A glutamate in the C-terminal tail of the target marks one end of this site, which runs across small, largely nonpolar strand residues to an arginine-bearing helix. The target is an Asp23/Gls24 family envelope stress response protein from Rubrobacteraceae, or possibly one domain of it, and the binder is a nanobody.

Target sequence: MAGELLQLARAASRAALAVEGVAALGTGRFAEAATYEGGEKVTGVVVKDGEVEVHVILSYPLPKPVPQIAGEVAERVSSDTGGRRATVVVEDLEVER

Starting nanobody: DVQLQASGGGSVQAGGSLRLSCVASQNIELFNTVGWYRQVPGSQRERVALIMDGDAGYAGSVEGRFTISRDNAKNSIYLQMNNLKPEDSAVYYCRAFRNFRYWGQGTQVTVSS

Computed backbone of the complex, before any changes:
Amino acid sequence: MAGELLQLARAASRAALAVEGVAALGTGRFAEAATYEGGEKVTGVVVKDGEVEVHVILSYPLPKPVPQIAGEVAERVSSDTGGRRATVVVEDLEVER
Amino acid sequence: DVQLQASGGGSVQAGGSLRLSCVASQNIELFNTVGWYRQVPGSQRERVALIMDGDAGYAGSVEGRFTISRDNAKNSIYLQMNNLKPEDSAVYYCRAFRNFRYWGQGTQVTVSS
């Protein structure tokens, strides 16, 4: 069974991916943005003391302003992680090759 | 380059089900996020479902009715669509993302009442 840390990180991941305008979760600049537990990995989520940090890559074209997308991510992540403070890091916009 | 081949579209009565498949030309384990989008004429593509590290997020309009999954051994992404409604009619596209966004060809889904 997943521990509490992993359960929180997975809830945050699902919440962020459900928000319109989020295209992916980001890894951080040095691949530091992830939660690890029991051999499992959740990319784009860092769980800290009473807070959850989520890294997102946004859709292009944007369906709504960046602050609105970030606010919705923070609200949904907080709601789905027991009301923890959510910090949202916008890493990039998705691009076509 | 990455090529994505989508299939499984068709016509179905409201309340019916369809399963879309998308096969990638490269190992899909290399992609951060894979997913499905849809488009009706005159509108932008809208996100239907994304999956990353086994966790899925859905558009509110399809949550509870659609299930995204991936099978890394078959380099495939699936969308199980249940309880289809006429408003689900659209061209469905699979997408893979790593550093760049890659699109498949669309497959038409038509739901009649």

Numbering is sequential along each chain and follows no antibody scheme. All structures and effects described here are computed predictions, not measurements.

That glutamate, target Glu94, initially forms salt bridges with Arg95 and Arg101 in the binder's CDR3 loop. From CDR2, Leu50 rests on target Leu17 and Ala23, Asp53 hydrogen-bonds to target Thr43, and Asp55 pairs with target Arg10 and Arg14. Each trial makes substitutions in the working design, the best nanobody so far.

Trial 1 puts phenylalanine in place of Leu50, serine in place of Asp53 and asparagine in place of Gly54, and predicted binding is much weaker. The variant cannot be placed reliably on the target. Gly54 has no steady contact to lose, but Leu50's packing and Asp53's hydrogen bonds are both at stake, and their shares of the loss cannot be separated.

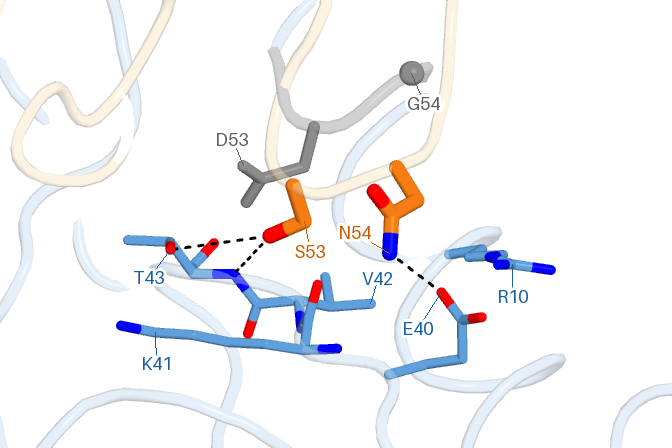
Serine in place of Asp53 and asparagine in place of Gly54, with old side chains gray, new ones orange, and target Arg10 and Glu40 to Thr43 blue. Only one of the repeated predictions is pictured each time, with dashes for its possible hydrogen bonds; the discussion ignores those that don't recur across predictions.

In trial 2, glycine in place of Arg95 and glutamine in place of Tyr102 are predicted to weaken binding greatly. Glycine gives up the salt bridge to target Glu94 and a hydrogen bond to the backbone of target Ala23. Glutamine does not reproduce the tyrosine's packing on target Arg97, which also loses its salt bridge with binder Asp1. The hold on the tail appears to loosen broadly.

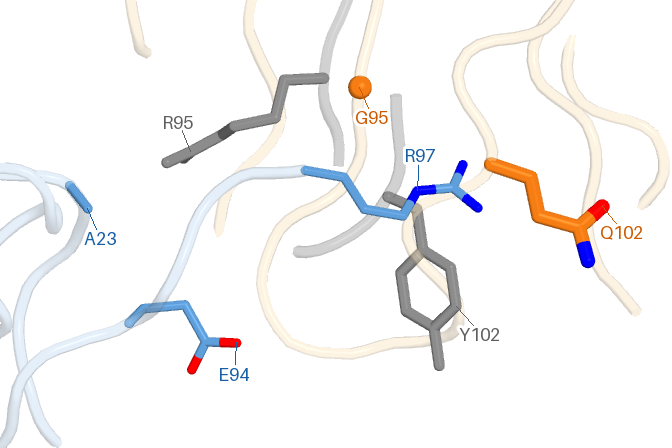
Glycine in place of Arg95 and glutamine in place of Tyr102, with target Ala23, Glu94 and Arg97.

Trial 3 combines tyrosine in place of Asp53, glutamate in place of Asp55 and valine in place of Arg101, and is expected to hurt badly. No dependable complex emerges. Valine cannot supply Arg101's salt bridges to target Glu94 and Glu96, and tyrosine may be too bulky beside target Thr43, but neither explanation is isolated.

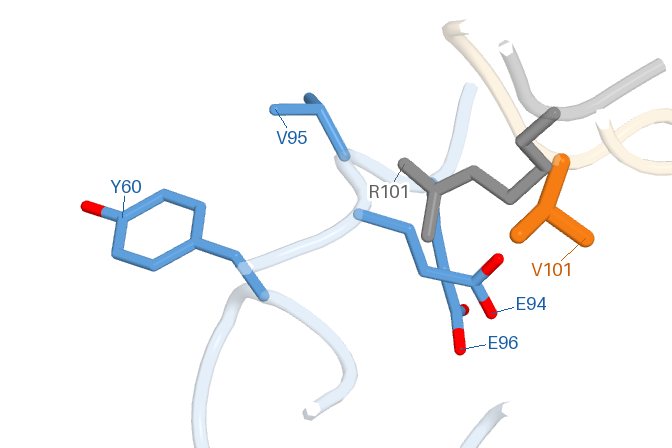
Valine in place of Arg101, with target Tyr60, Glu94, Val95 and Glu96.

With leucine in place of Phe97, tyrosine in place of Phe100 and glutamine in place of Arg101, trial 4 is predicted to impair binding severely. In the working design, Phe97 lies against target Ala24, Ile57 and Glu94, and Phe100 covers target Val95 to Arg97. The variant's position is too uncertain to show what replaces this packing.

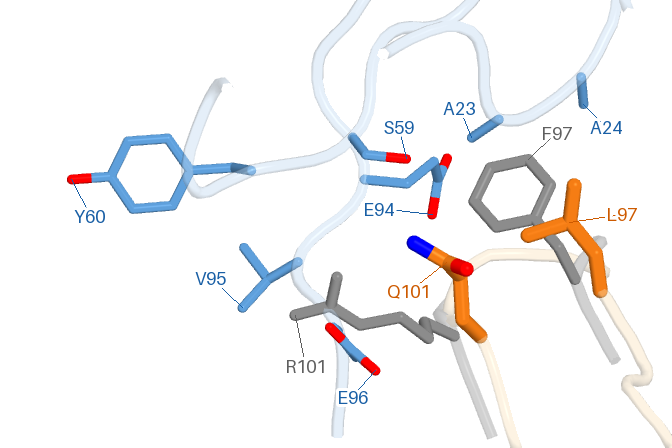
Glutamine in place of Arg101 and leucine in place of Phe97, with target residues including Ala24, Tyr60, Glu94 and Glu96.

Trial 5 has glutamate in place of Asn32 and glutamine in place of Arg101, and predicted binding is far weaker. Glutamine still lies against target Glu94 and Glu96, but the salt bridges and the hydrogen bonds to the backbones of target Tyr60 and Val95 disappear. Binder position 32 stays peripheral. Losing those bonds with little compensation is a plausible cause.

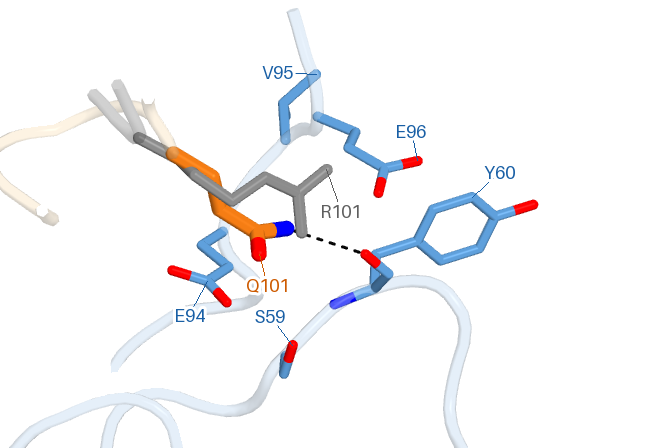
Glutamine in place of Arg101, with target Ser59, Tyr60 and Glu94 to Glu96.

Tryptophan in place of Met52, valine in place of Gly57 and phenylalanine in place of Asn99 make up trial 6, which is predicted to be very harmful. Tryptophan keeps methionine's contact with target Leu25 but trades Thr43 for the helix at Ser13, Arg14 and Leu17. Valine also reaches Leu17, while phenylalanine finds no steady partner. Binder Arg47 leaves target Ala18 and binder Leu50 leaves target Ala23, suggesting that the added bulk displaces existing contacts.

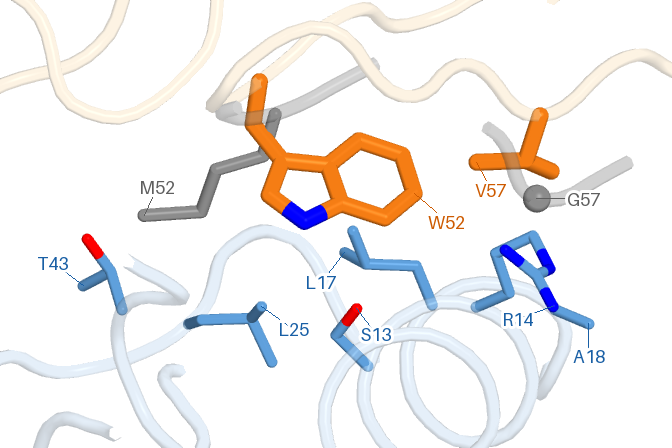
Tryptophan in place of Met52 and valine in place of Gly57, with target Ser13, Arg14, Leu17, Ala18, Leu25 and Thr43.

Trial 7, with aspartate in place of Leu50 and proline in place of Tyr102, is predicted to weaken binding sharply. Without a reliable bound structure, the reasons are conjectural. A carboxylate would be costly to bury against nonpolar target Leu17 and Ala23, and proline constrains the backbone while removing the aromatic face that meets target Arg97.

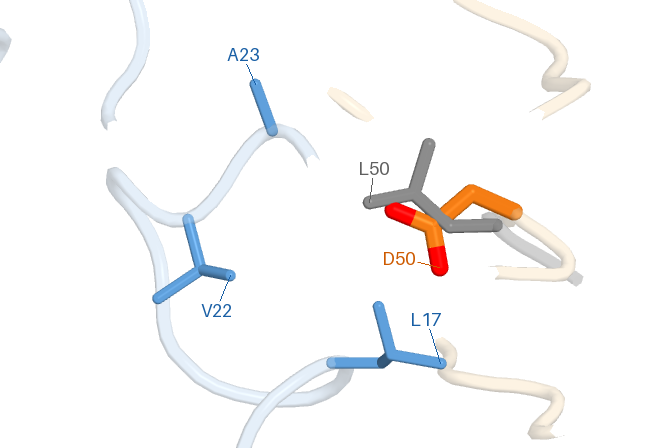
Aspartate in place of Leu50, overlaid on the working design's pose, with target Leu17, Val22 and Ala23.

Isoleucine in place of Thr33 and serine in place of Asp55, in trial 8, are expected to hurt greatly. The variant settles into no clear arrangement. Serine cannot form aspartate's salt bridges with target Arg10 and Arg14 and offers little packing in return, while isoleucine may crowd target Ala24, where threonine fits.

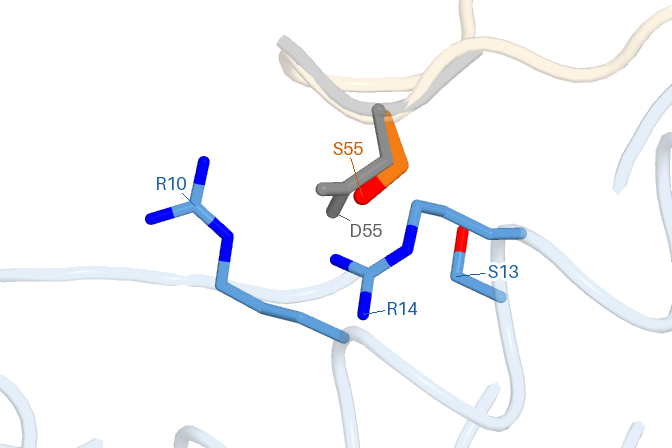
Serine in place of Asp55, overlaid on the working design's pose, with target Arg10, Ser13 and Arg14.

Trial 9 puts phenylalanine in place of Leu50, tyrosine in place of Phe100 and glycine in place of Arg101, and predicted binding is much weaker. The new contacts cannot be read with confidence. Glycine leaves no side chain to meet target Glu94 and Glu96, and a rigid ring may suit target Leu17 and Ala23 less well than leucine does. The starting nanobody remains the working design.

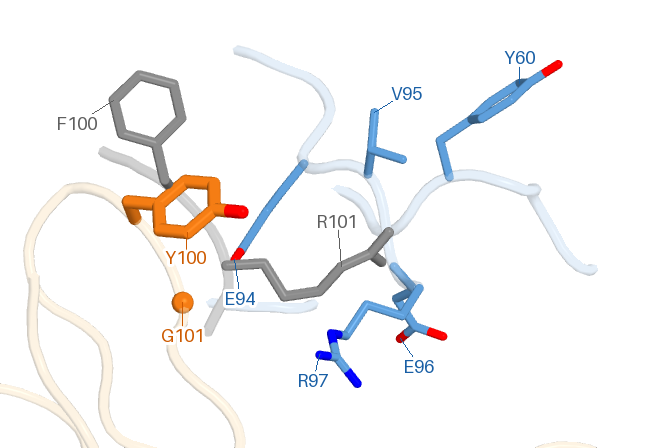
Glycine in place of Arg101 and tyrosine in place of Phe100, with target Tyr60 and Glu94 to Arg97.

Trial 10 puts glutamine in place of Met52 and isoleucine in place of Asp55, and is predicted to strengthen binding. Glutamine gives up contact with target Thr43 but stays against target Leu25 and adds a hydrogen bond to its backbone. Isoleucine forfeits the salt bridges, yet still fits against target Arg10, Ser13 and Arg14 and now reaches Val42. Binder Thr33 loses its packing on target Ala24.

Exposed salt bridges often contribute little because water competes for both charges, and an arginine's stem offers a nonpolar surface. That could explain why isoleucine is accepted, although the gain belongs to the pair. Both substitutions enter the working design.

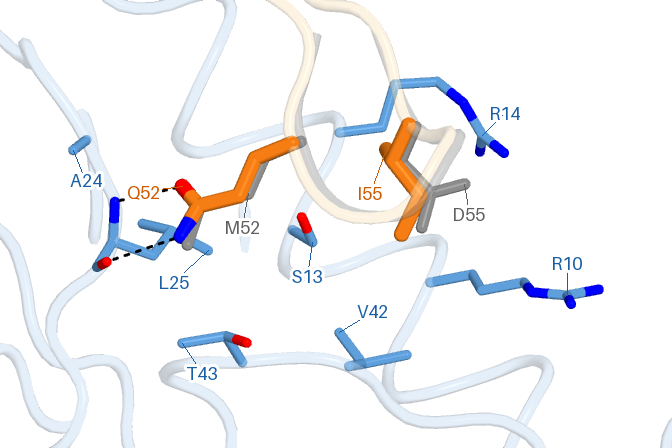
Isoleucine in place of Asp55 and glutamine in place of Met52, with target residues including Arg10, Arg14, Leu25 and Val42.

In trial 11, valine in place of Gln52 and phenylalanine in place of Tyr58 are predicted to impair binding. Valine touches target Leu17 and Leu25, but its side chain cannot hydrogen-bond, and binder position 58 only grazes the helix either way. The missing amide is the likelier cause, even though binder Asn32 picks up a bond to the Leu25 backbone.

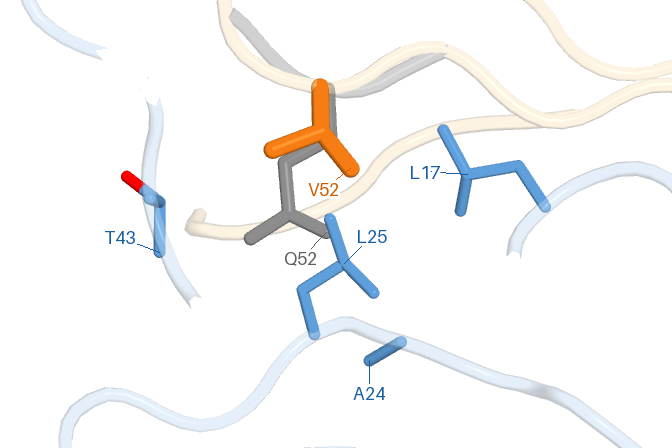
Valine in place of Gln52, with target Leu17, Ala24, Leu25 and Thr43.

Trial 12 brings lysine in place of Gln52 and leucine in place of both Phe100 and Arg101, and predicted binding is far weaker. Lysine leaves target Leu25 for Thr43. Leu100 keeps only target Arg97, and Leu101 touches target Glu94 and Glu96 without arginine's salt bridges or hydrogen bonds. Binder Arg95 and Trp103 also lose their bonds to these glutamates, which may leave the acidic tail covered but poorly partnered.

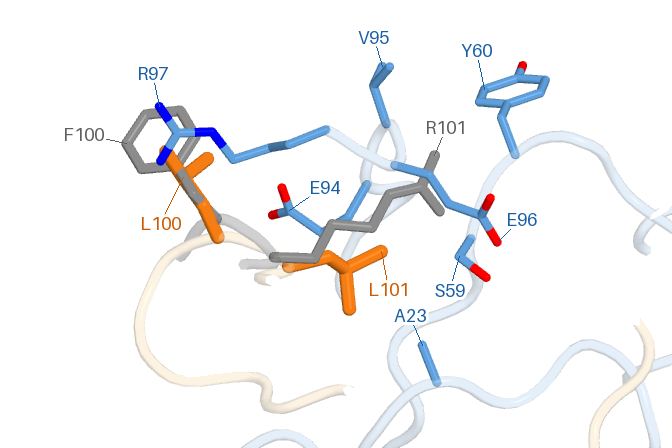
Leucine in place of both Arg101 and Phe100, with target residues including Tyr60 and Glu94 to Arg97.

Serine in place of Asp53, histidine in place of Phe97 and glutamine in place of Phe100 are expected to hurt in trial 13. Serine preserves the hydrogen bonds to the side chain and backbone of target Thr43 and adds contact with Val42. Histidine merely brushes target Glu94, and glutamine makes no lasting contact, so the loss more probably arises in CDR3.

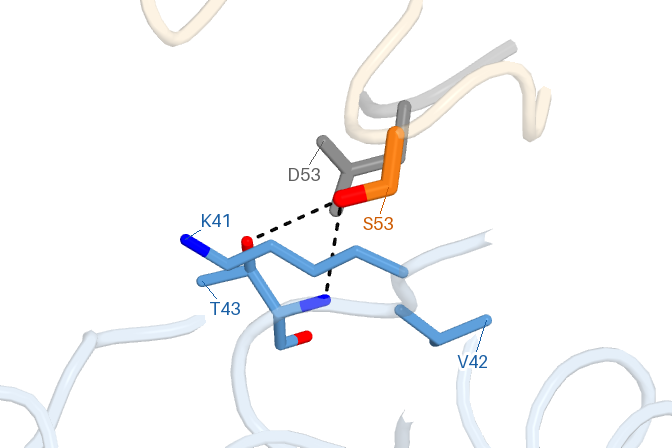
Serine in place of Asp53, with target Lys41, Val42 and Thr43.

Trial 14 has phenylalanine in place of Gln52, alanine in place of Ile55 and tryptophan in place of Phe100, and predicted binding is weaker. Phenylalanine meets target Leu25 and Thr43 without glutamine's hydrogen bond, and alanine falls short of target Arg10 and Val42. Tryptophan adds contact with target Glu96, but binder Tyr102 leaves target Arg97. The extra aromatic surface apparently fails to repay these losses.

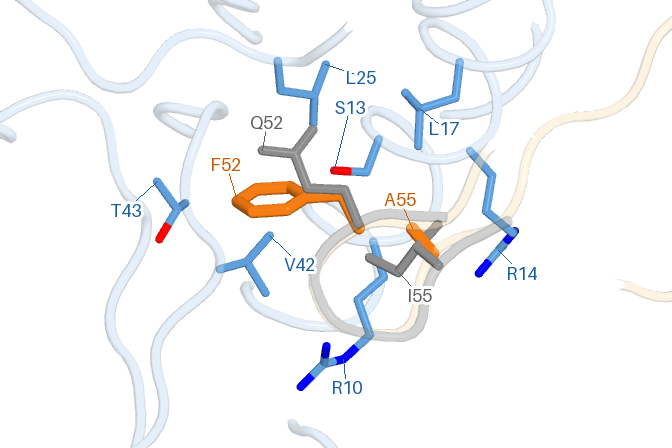
Alanine in place of Ile55 and phenylalanine in place of Gln52, with target residues including Arg10, Arg14, Leu25 and Val42.

With phenylalanine in place of Thr33, leucine in place of Gly57 and tyrosine in place of Phe97, trial 15 is predicted to be very harmful. No trustworthy placement results. Each substitution enlarges a residue near target Ala24 or near target Leu17 and Ala18, so crowding is a reasonable guess.

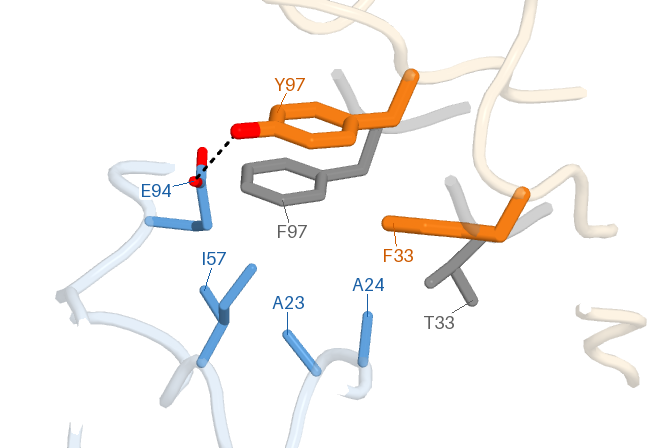
Tyrosine in place of Phe97 and phenylalanine in place of Thr33, with target Ala23, Ala24, Ile57 and Glu94.

Trial 16 combines glutamate in place of Ile55, valine in place of Phe100 and leucine in place of Tyr102, and is predicted to weaken binding greatly. Glutamate restores salt bridges to target Arg10 and Arg14 but loses Val42. Valine no longer reaches target Val95, leucine fails to hold target Arg97, and binder Trp103 loses its bond to target Glu96. Matching the helix's charge seems insufficient to offset the thinner packing.

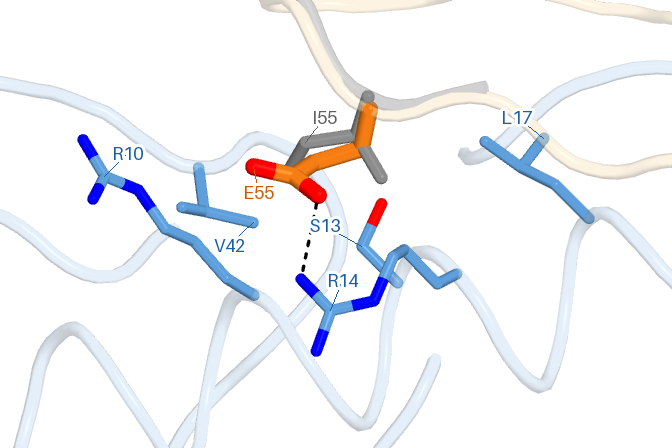
Glutamate in place of Ile55, with target Arg10, Ser13, Arg14, Leu17 and Val42.

In trial 17, lysine in place of Tyr58 and leucine in place of Phe97 are expected to hurt badly. Lysine, like tyrosine, only skims target Ala18. Leucine keeps contact with target Glu94 but loses Ala24 and Ile57, and binder Trp103 again loses its bond to target Glu96. The cost may come from surrendering the ring's packing with no polar group to offer instead.

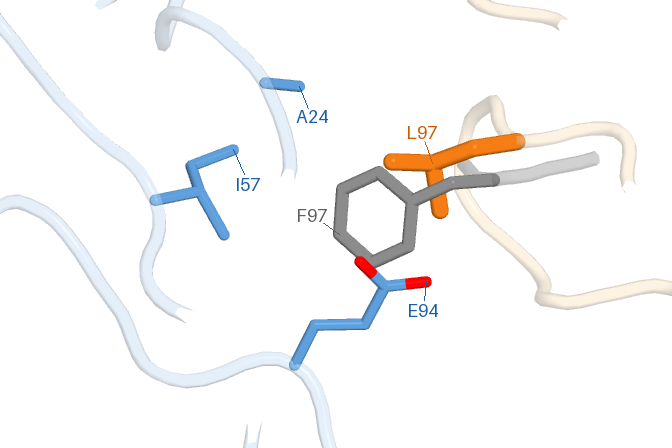
Leucine in place of Phe97, with target Ala24, Ile57 and Glu94.

Trial 18 brings asparagine in place of Phe97, glycine in place of Phe100 and leucine in place of Arg101, and is predicted to improve binding. Aromatic packing gives way to hydrogen bonds, as the asparagine side chain and the glycine backbone both engage target Glu94. Leucine lies against target Ser59, Glu94 and Val95, keeps the backbone pairing with Val95 and extends it to target Arg97. The salt bridges of binder Arg101 and Arg95 are gone, but binder Thr33 gains contacts with target Ala23 and Ala24, and the backbone of binder Arg47 bonds to target Glu20.

The same leucine makes no backbone pairing in trial 12, so its role appears to depend on its neighbors. Glycine's flexibility may let the loop lie closer along the tail, though no substitution can be credited alone. All three join the working design.

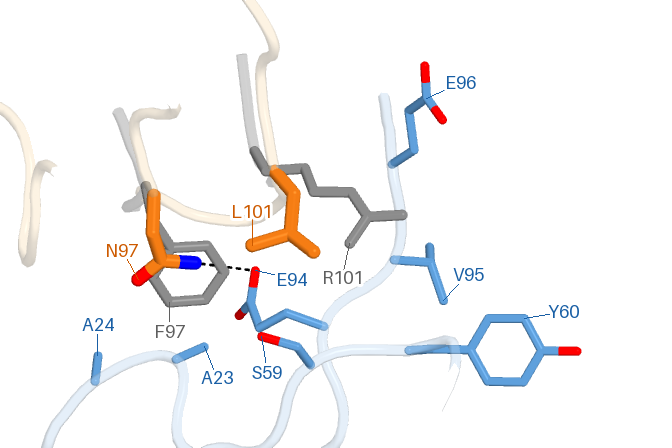
Leucine in place of Arg101 and asparagine in place of Phe97, with target residues including Ala24, Ser59, Glu94 and Val95.

Leucine in place of Ile55 and arginine in place of Gly57, in trial 19, are predicted to impair binding severely. The variant has no well-defined position on the target. Arginine brings bulk and positive charge close to target Arg14, making it the more obvious suspect, but leucine's different branching may matter too.

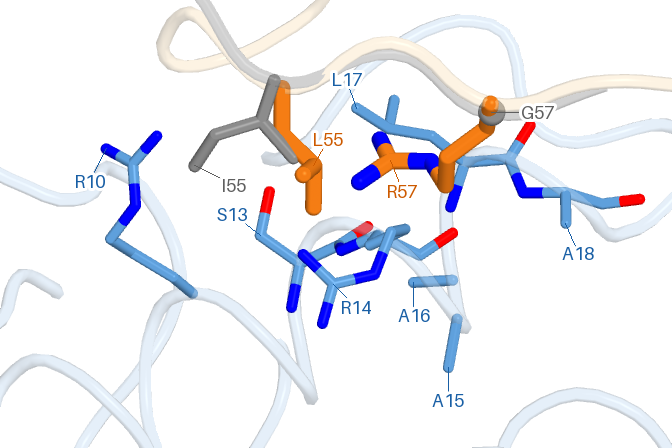
Leucine in place of Ile55 and arginine in place of Gly57, overlaid on the working design's pose, with target Arg10 and Ser13 to Ala18.

The best design overall is that of trial 18, carrying Gln52, Ile55, Asn97, Gly100 and Leu101. Its complex is modelled with confidence, and its predicted binding is much stronger than that of the starting nanobody.

Final nanobody: DVQLQASGGGSVQAGGSLRLSCVASQNIELFNTVGWYRQVPGSQRERVALIQDGIAGYAGSVEGRFTISRDNAKNSIYLQMNNLKPEDSAVYYCRANRNGLYWGQGTQVTVSS

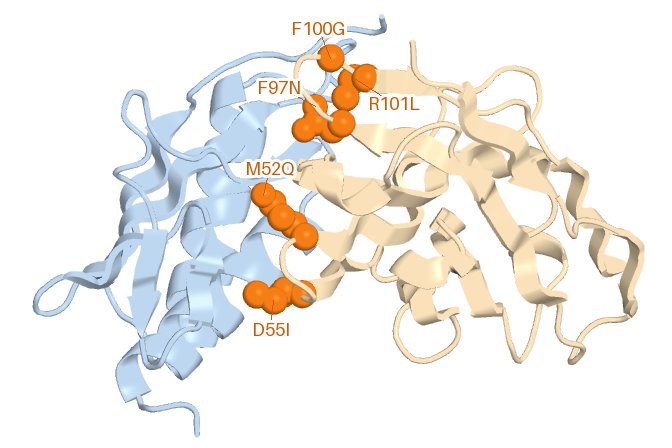
The whole final complex, with the target pale blue, the binder pale orange and side chains that differ from the start as orange spheres.

The predictions favor a binder that combines compact packing with hydrogen bonds to the target's backbone. In CDR2, this means leucine at 50 against target Leu17 and Ala23, an amide at 52 for the backbone of target Leu25, a small hydrogen-bonding group at 53 for target Thr43, and isoleucine at 55 spanning the target's helix arginines and Val42. Binder Thr33 and framework Arg47 add further bonds to the target backbone.

In CDR3, they favor Asn97, Gly100 and Leu101 as a set, giving target Glu94 neutral hydrogen-bond partners and pairing with the tail's backbone. Binder Arg95 is retained, now bonded to target Ser59, while the rings of binder Tyr102 and Trp103 cover target Arg97 and Glu96. Judging from substitutions made only in combination, the predictions disfavor added bulk at binder positions 33 and 57, a charge or ring at 50, and removal of CDR3's rings or arginines unless new bonds take their place.